# Nanobody substitutions across a face of a tRNA-binding domain

The surface this nanobody covered was a patch of beta strands on a tRNA-binding domain-containing protein from Candidatus Micrarchaeota. Isoleucines lay among lysines and aspartates there, with glutamate-bearing loops nearby. All structures and outcomes here were computed from models of the interface, and none was measured.

Target sequence: MATLEDFQKLDLRVGKVIDVQDADTKKPMYVLKIDFGELGIKQAIAGIKPFYTEEEILNKKFIFVVNIEPKKIANVLSECMILAASFNDKEKVVILQPEKDIEIGSKVS

Starting nanobody: EVQLVESGGGLVQPGGSLRLSCVGSGRISSVIAMGWYRQAPGQEPEFLARIYRRGNASYADSVKGRFTISRDLAKSTVYLQMDYLKPEDTAVYYCNAYPTPGTPQAWGQGTQVTVSS

Numbering runs sequentially along each chain and follows no antibody scheme. In the starting model, the binder's CDR2 reached target K16, I18 and D35, its CDR1 and CDR3 lay around target K33 and I41, and its framework met target G37 and E38. Each variant was made from, and compared with, the best design so far, called the template.

## CDR2 and neighboring CDR1

R54P, in CDR2, gave a poorer predicted binder. The arginine had formed a salt bridge with target E54, whereas the proline variant could not be placed with confidence. Proline removes the charge and restricts the backbone, and either could have mattered.

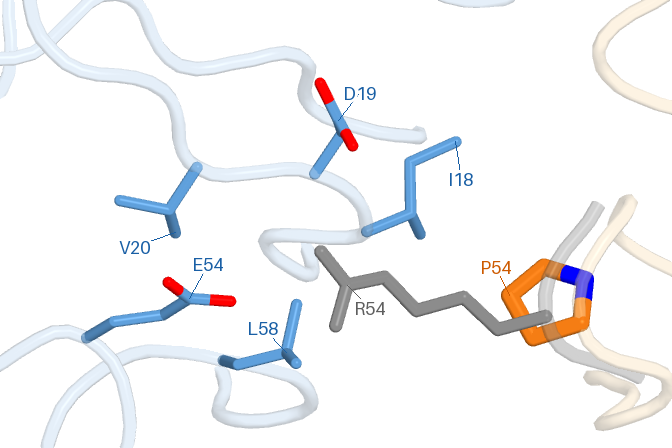
R54P near target D19, E54 and L58, with the old side chain in gray, the new one in orange and target residues in blue. Here and below, any dashes link polar atoms that lie close in one sampled model; some don't hold up in repeat predictions, and the text doesn't count them.

A33T, in CDR1, also made a poorer predicted binder. The alanine had only grazed target I41, and the variant had no reliable pose. A branched, polar side chain may have fitted badly in that space.

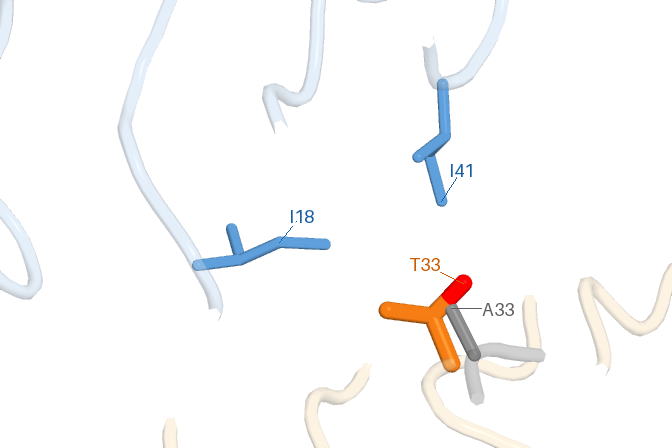
A33T beside target I18 and I41.

With R54K, predicted binding was about the same, so the template kept its arginine. Lysine preserved the salt bridge to target E54, suggesting that either long, positive side chain could serve at this acidic edge.

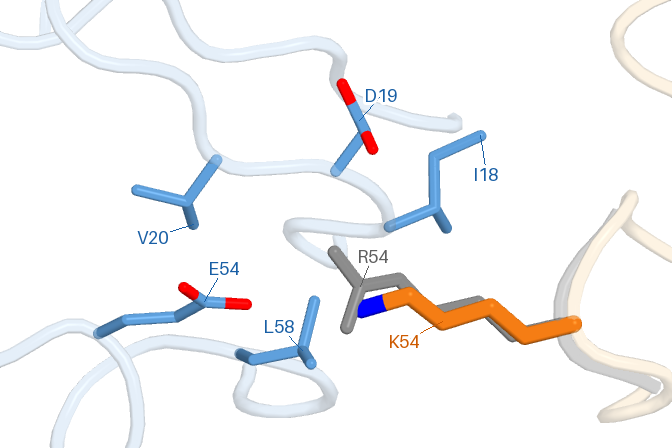
R54K near target D19, E54 and L58.

Pairing Y52T with R54G in CDR2 produced a poorer predicted binder. Binder Y52 had packed against target I18 and D35 and hydrogen-bonded to D35. Threonine has a hydroxyl but much less reach, and glycine cannot form the salt bridge of binder R54. No dependable pose emerged, and the two effects could not be separated.

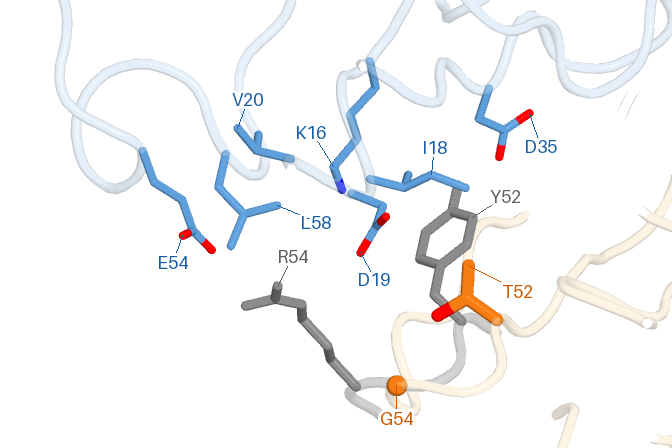
Y52T and R54G with target K16, I18, D35 and E54.

The variant combining I32L in CDR1 with R54H and S58G in CDR2 was a poorer predicted binder. In the template, binder I32 rested on target K33 and I41, binder R54 paired with target E54, and binder S58 hydrogen-bonded to target K16. Histidine is mostly uncharged and glycine has no hydroxyl, but with the pose uncertain, no single substitution could be blamed.

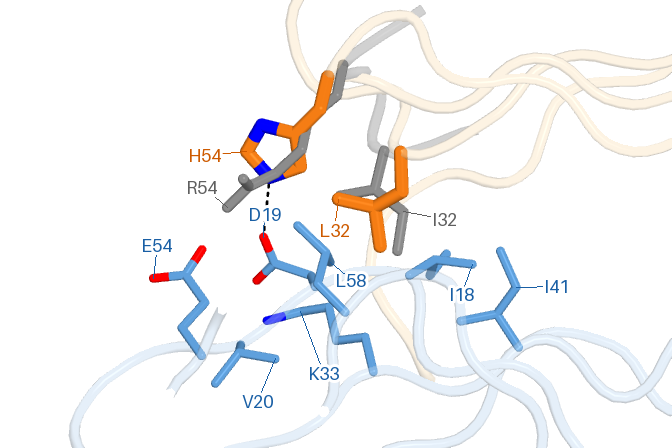
R54H and I32L with target I18, K33, I41 and E54.

R50F, in CDR2, yielded a poorer predicted binder. The arginine had packed on target D35 and I41, formed a salt bridge with D35 and donated a hydrogen bond to the backbone of target G37. Phenylalanine can pack but supplies neither polar interaction, which may explain why no convincing pose was found. The starting design remained the template.

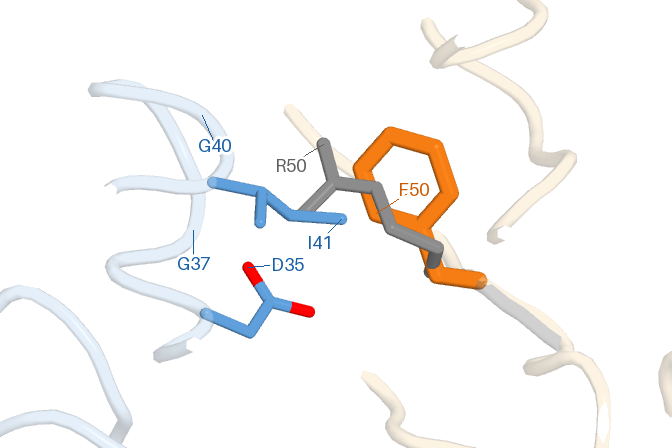
R50F laid onto the earlier design's pose, near target D35, G37 and I41.

## CDR3 and the strand around target I41

P101T, in CDR3, gave a better predicted binder and became the template. Proline had packed on target K33 and Q43, while threonine touched only Q43, so the contacts did not explain the gain. Releasing proline's backbone constraint may have let the loop settle more comfortably.

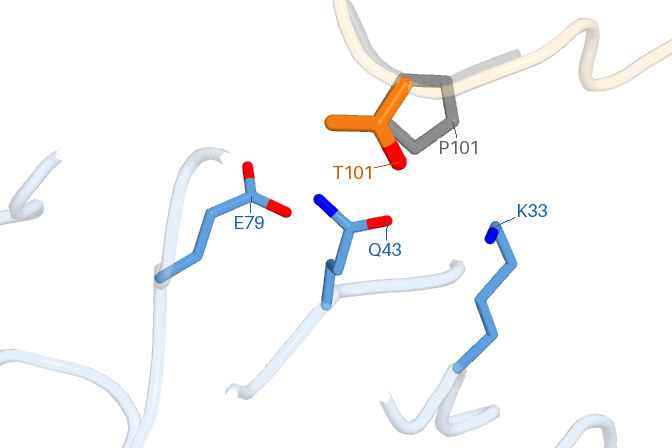
P101T with target K33, Q43 and E79.

Adding P99E and T103L, both in CDR3, made a far better predicted binder, and both were carried forward. Position 99 had no consistent target contact before or after. Position 103 went from having none to brushing target E38, L39 and G40.

The pose also shifted. Binder R54 gained a hydrogen bond to the backbone of target V20, binder N56 packed on target N59, and binder T101 reached target I41. In the framework, Y37 lost its hydrogen bond to the backbone of target G37, and F47 lost its packing on target G37 and E38. The gain may have come from this reseating, though neither substitution could be credited alone.

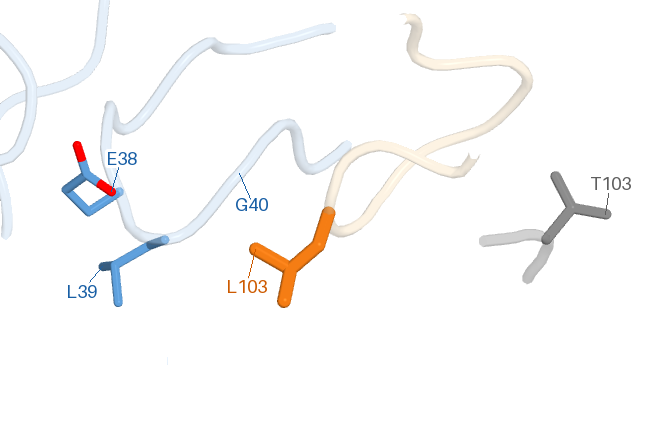
T103L near target E38, L39 and G40, with the old binder laid onto the new pose.

## The three loops across the strands

Y52I and N56Q in CDR2, together with G102R in CDR3, gave a far poorer predicted binder. Isoleucine could not supply the hydrogen bond from binder Y52 to target D35. Glutamine lengthened binder N56, which had hydrogen-bonded to target N59 and the backbone of target I18. Binder G102 had made a backbone-to-backbone hydrogen bond with target I41, a close approach that arginine might obstruct. These remained possibilities, since the variant had no trustworthy pose.

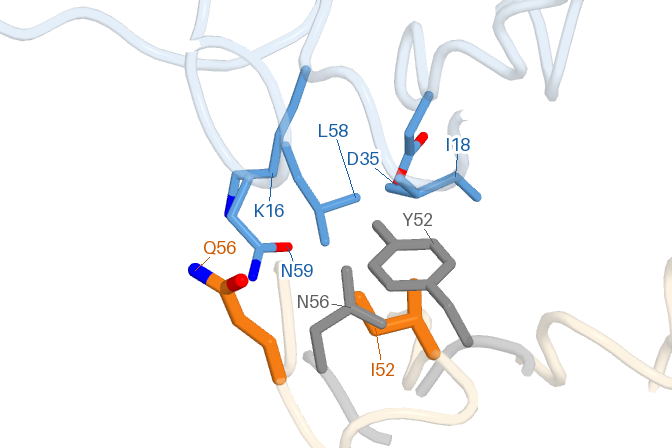
Y52I and N56Q with target I18, D35 and N59.

A far poorer predicted binder also came from N56F in CDR2 with T101P in CDR3. Phenylalanine packed on target L58 and N59 but lost the asparagine's hydrogen bonds. In this template, binder T101 had packed along target I41, K42 and Q43 and hydrogen-bonded to target E79, and proline kept only the Q43 contact. Binder F47 gained packing on target G37, E38 and I104, which evidently did not compensate. The result agreed with the earlier preference for threonine at 101, although N56F could have contributed.

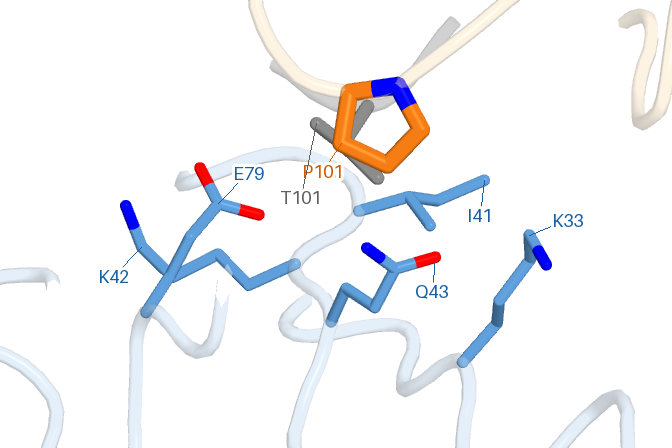
T101P with target I41, K42, Q43 and E79.

With one substitution in each loop, M34V, N56D and G102T, the nanobody was a far poorer predicted binder. Binder M34 had made no lasting target contact. Aspartate at 56 removed the amide that could donate a hydrogen bond to the backbone of target I18, and threonine at 102 added bulk where glycine had met target I41. The model could not settle on a pose, leaving the cause open.

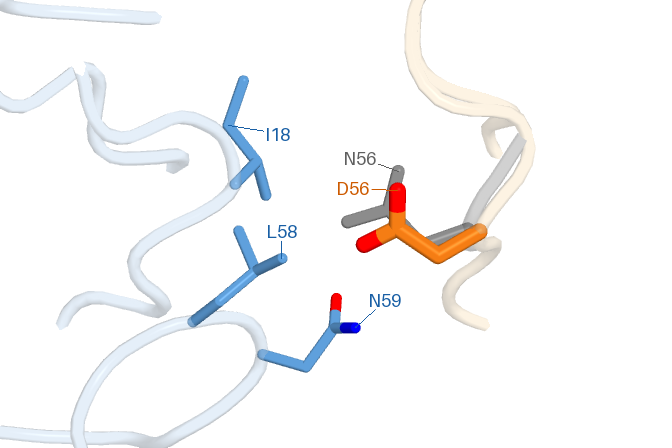
N56D laid onto the earlier design's pose, near target I18, L58 and N59.

Introducing I32F in CDR1 with Y52H and R54F in CDR2 likewise made a far poorer predicted binder, and the template stayed unchanged. Binder R54 had by then formed salt bridges with target D19 and E54 and a hydrogen bond to the backbone of target V20, none of which a phenylalanine side chain can make. Histidine shortened the reach from position 52 to target D35, and a ring at 32 may have crowded target K33 and I41. Again the placement was too uncertain to read new contacts.

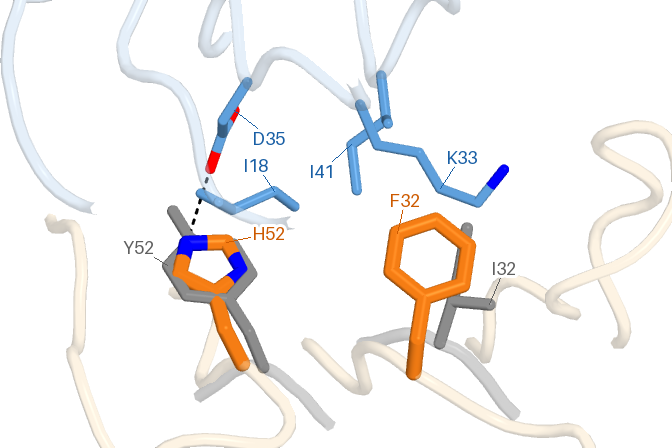
I32F and Y52H with target I18, K33, D35 and I41.

## Around target K16, K33 and I41

I32L on its own, in CDR1, was a poorer predicted binder. Leucine kept the contact with target K33 and reached target I18 and D19, but left I41. As the pose shifted, binder F47 gained packing on target G37 and E38 and a backbone hydrogen bond to E38. Binder R54 lost its links to target D19 and V20, and binder N56 its packing on target N59.

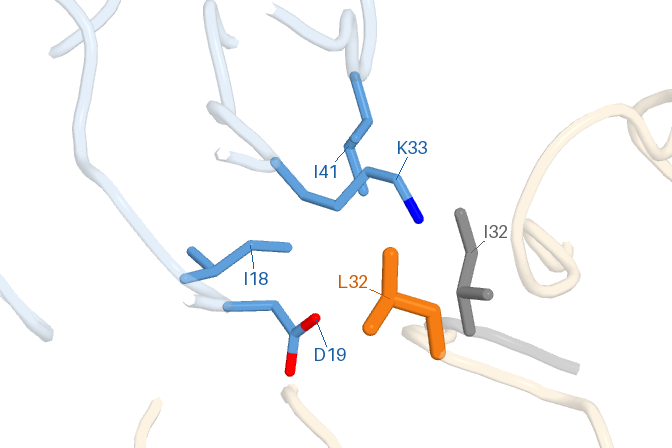
I32L with target I18, D19, K33 and I41.

When I32L came with A57S in CDR2 and P104K in CDR3, the variant was a better predicted binder, and all three entered the template. The pose shifted, with the same gains and losses at binder F47, R54 and N56, but leucine now held target I41 as well as I18, D19 and K33. Position 57 kept its backbone hydrogen bond to target K16, and position 104 made no stable contact as either residue. One or both of the added substitutions may have helped leucine reach I41 indirectly.

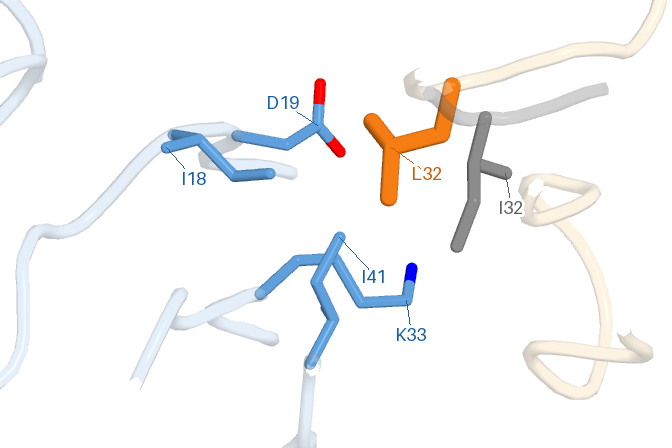
I32L in the variant also carrying A57S and P104K, with target I18, D19, K33 and I41.

S57L, in CDR2, gave a poorer predicted binder. The backbone hydrogen bond to target K16 survived, and the contact changes lay elsewhere. Binder L32 lost target I41, binder Y52 lost its packing on target K16, and framework K64 lost a salt bridge to target E103. Binder R54 regained its salt bridge to target D19, and binder N56 its packing on target N59. The larger side chain may have altered how CDR2 sat.

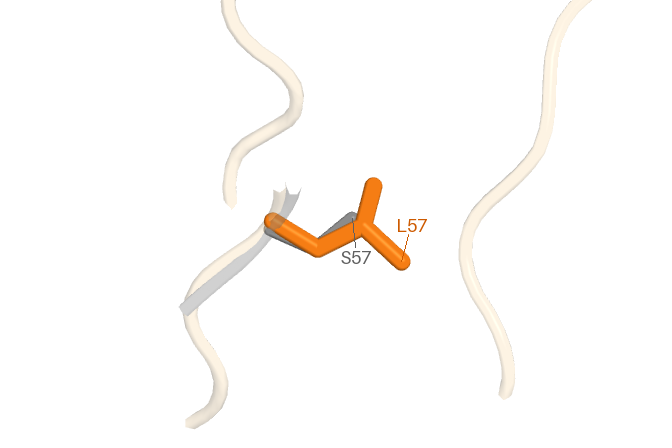
S57L, with no target residue close enough to be drawn.

L103S, in CDR3, resulted in a poorer predicted binder. In this template, the leucine lay against target K33, I41, K42 and Q43. Serine traded that packing for a hydrogen bond to target E79, while binder Y37 regained its bond to the backbone of target G37. Covering I41 and the nonpolar stems of its neighbors appeared to be worth more than those polar contacts.

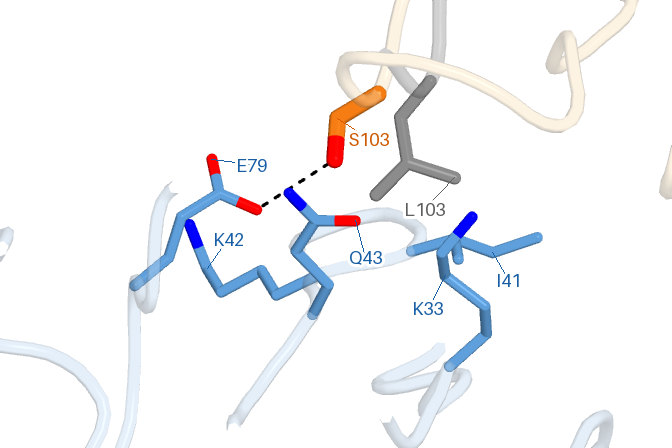
L103S with target K33, I41, K42, Q43 and E79.

## What this surface asked of a binder

The best design carried I32L, A57S, P99E, P101T, T103L and P104K. It was a far better predicted binder than the start, with a confidently modelled interface.

Final nanobody: EVQLVESGGGLVQPGGSLRLSCVGSGRISSVLAMGWYRQAPGQEPEFLARIYRRGNSSYADSVKGRFTISRDLAKSTVYLQMDYLKPEDTAVYYCNAYETTGLKQAWGQGTQVTVSS

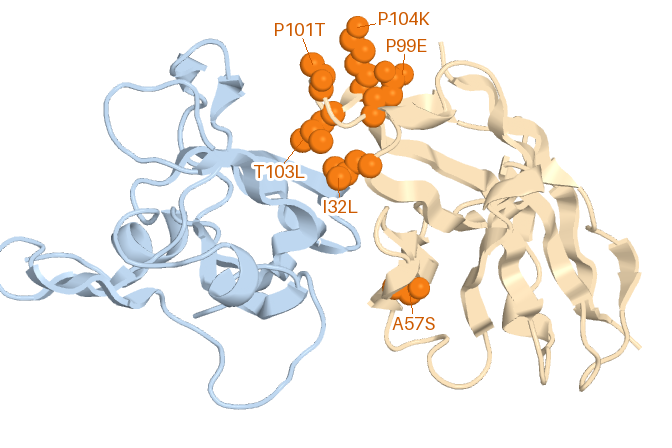
The whole final complex, with the target in pale blue, the binder in pale orange and side chains that differ from the start as orange spheres.

The predictions favored nonpolar cover around target I41, supplied by binder L32, Y98 and L103. Leucine at 103 did better than serine, while leucine at 32 appeared in an improved design only alongside A57S and P104K, when it also touched I41.

Beside that patch, they favored polar partners for target D35: arginine at binder position 50 and, on evidence from combined substitutions only, tyrosine at 52. Binder N56 and S58 hydrogen-bonded to target N59 and K16, and framework F47 and K64 met target E38 and E103. Arginine and lysine served about equally at binder position 54 early on, although in the final model R54 packed on target L58 instead of forming a salt bridge.

Within the binder, the predictions argued against phenylalanine at 50, proline at 54 or 101, threonine at 33 and leucine at 57. Replacing N56 or G102 also accompanied large predicted losses, though always with other substitutions, so keeping the amide and the glycine was the cautious reading.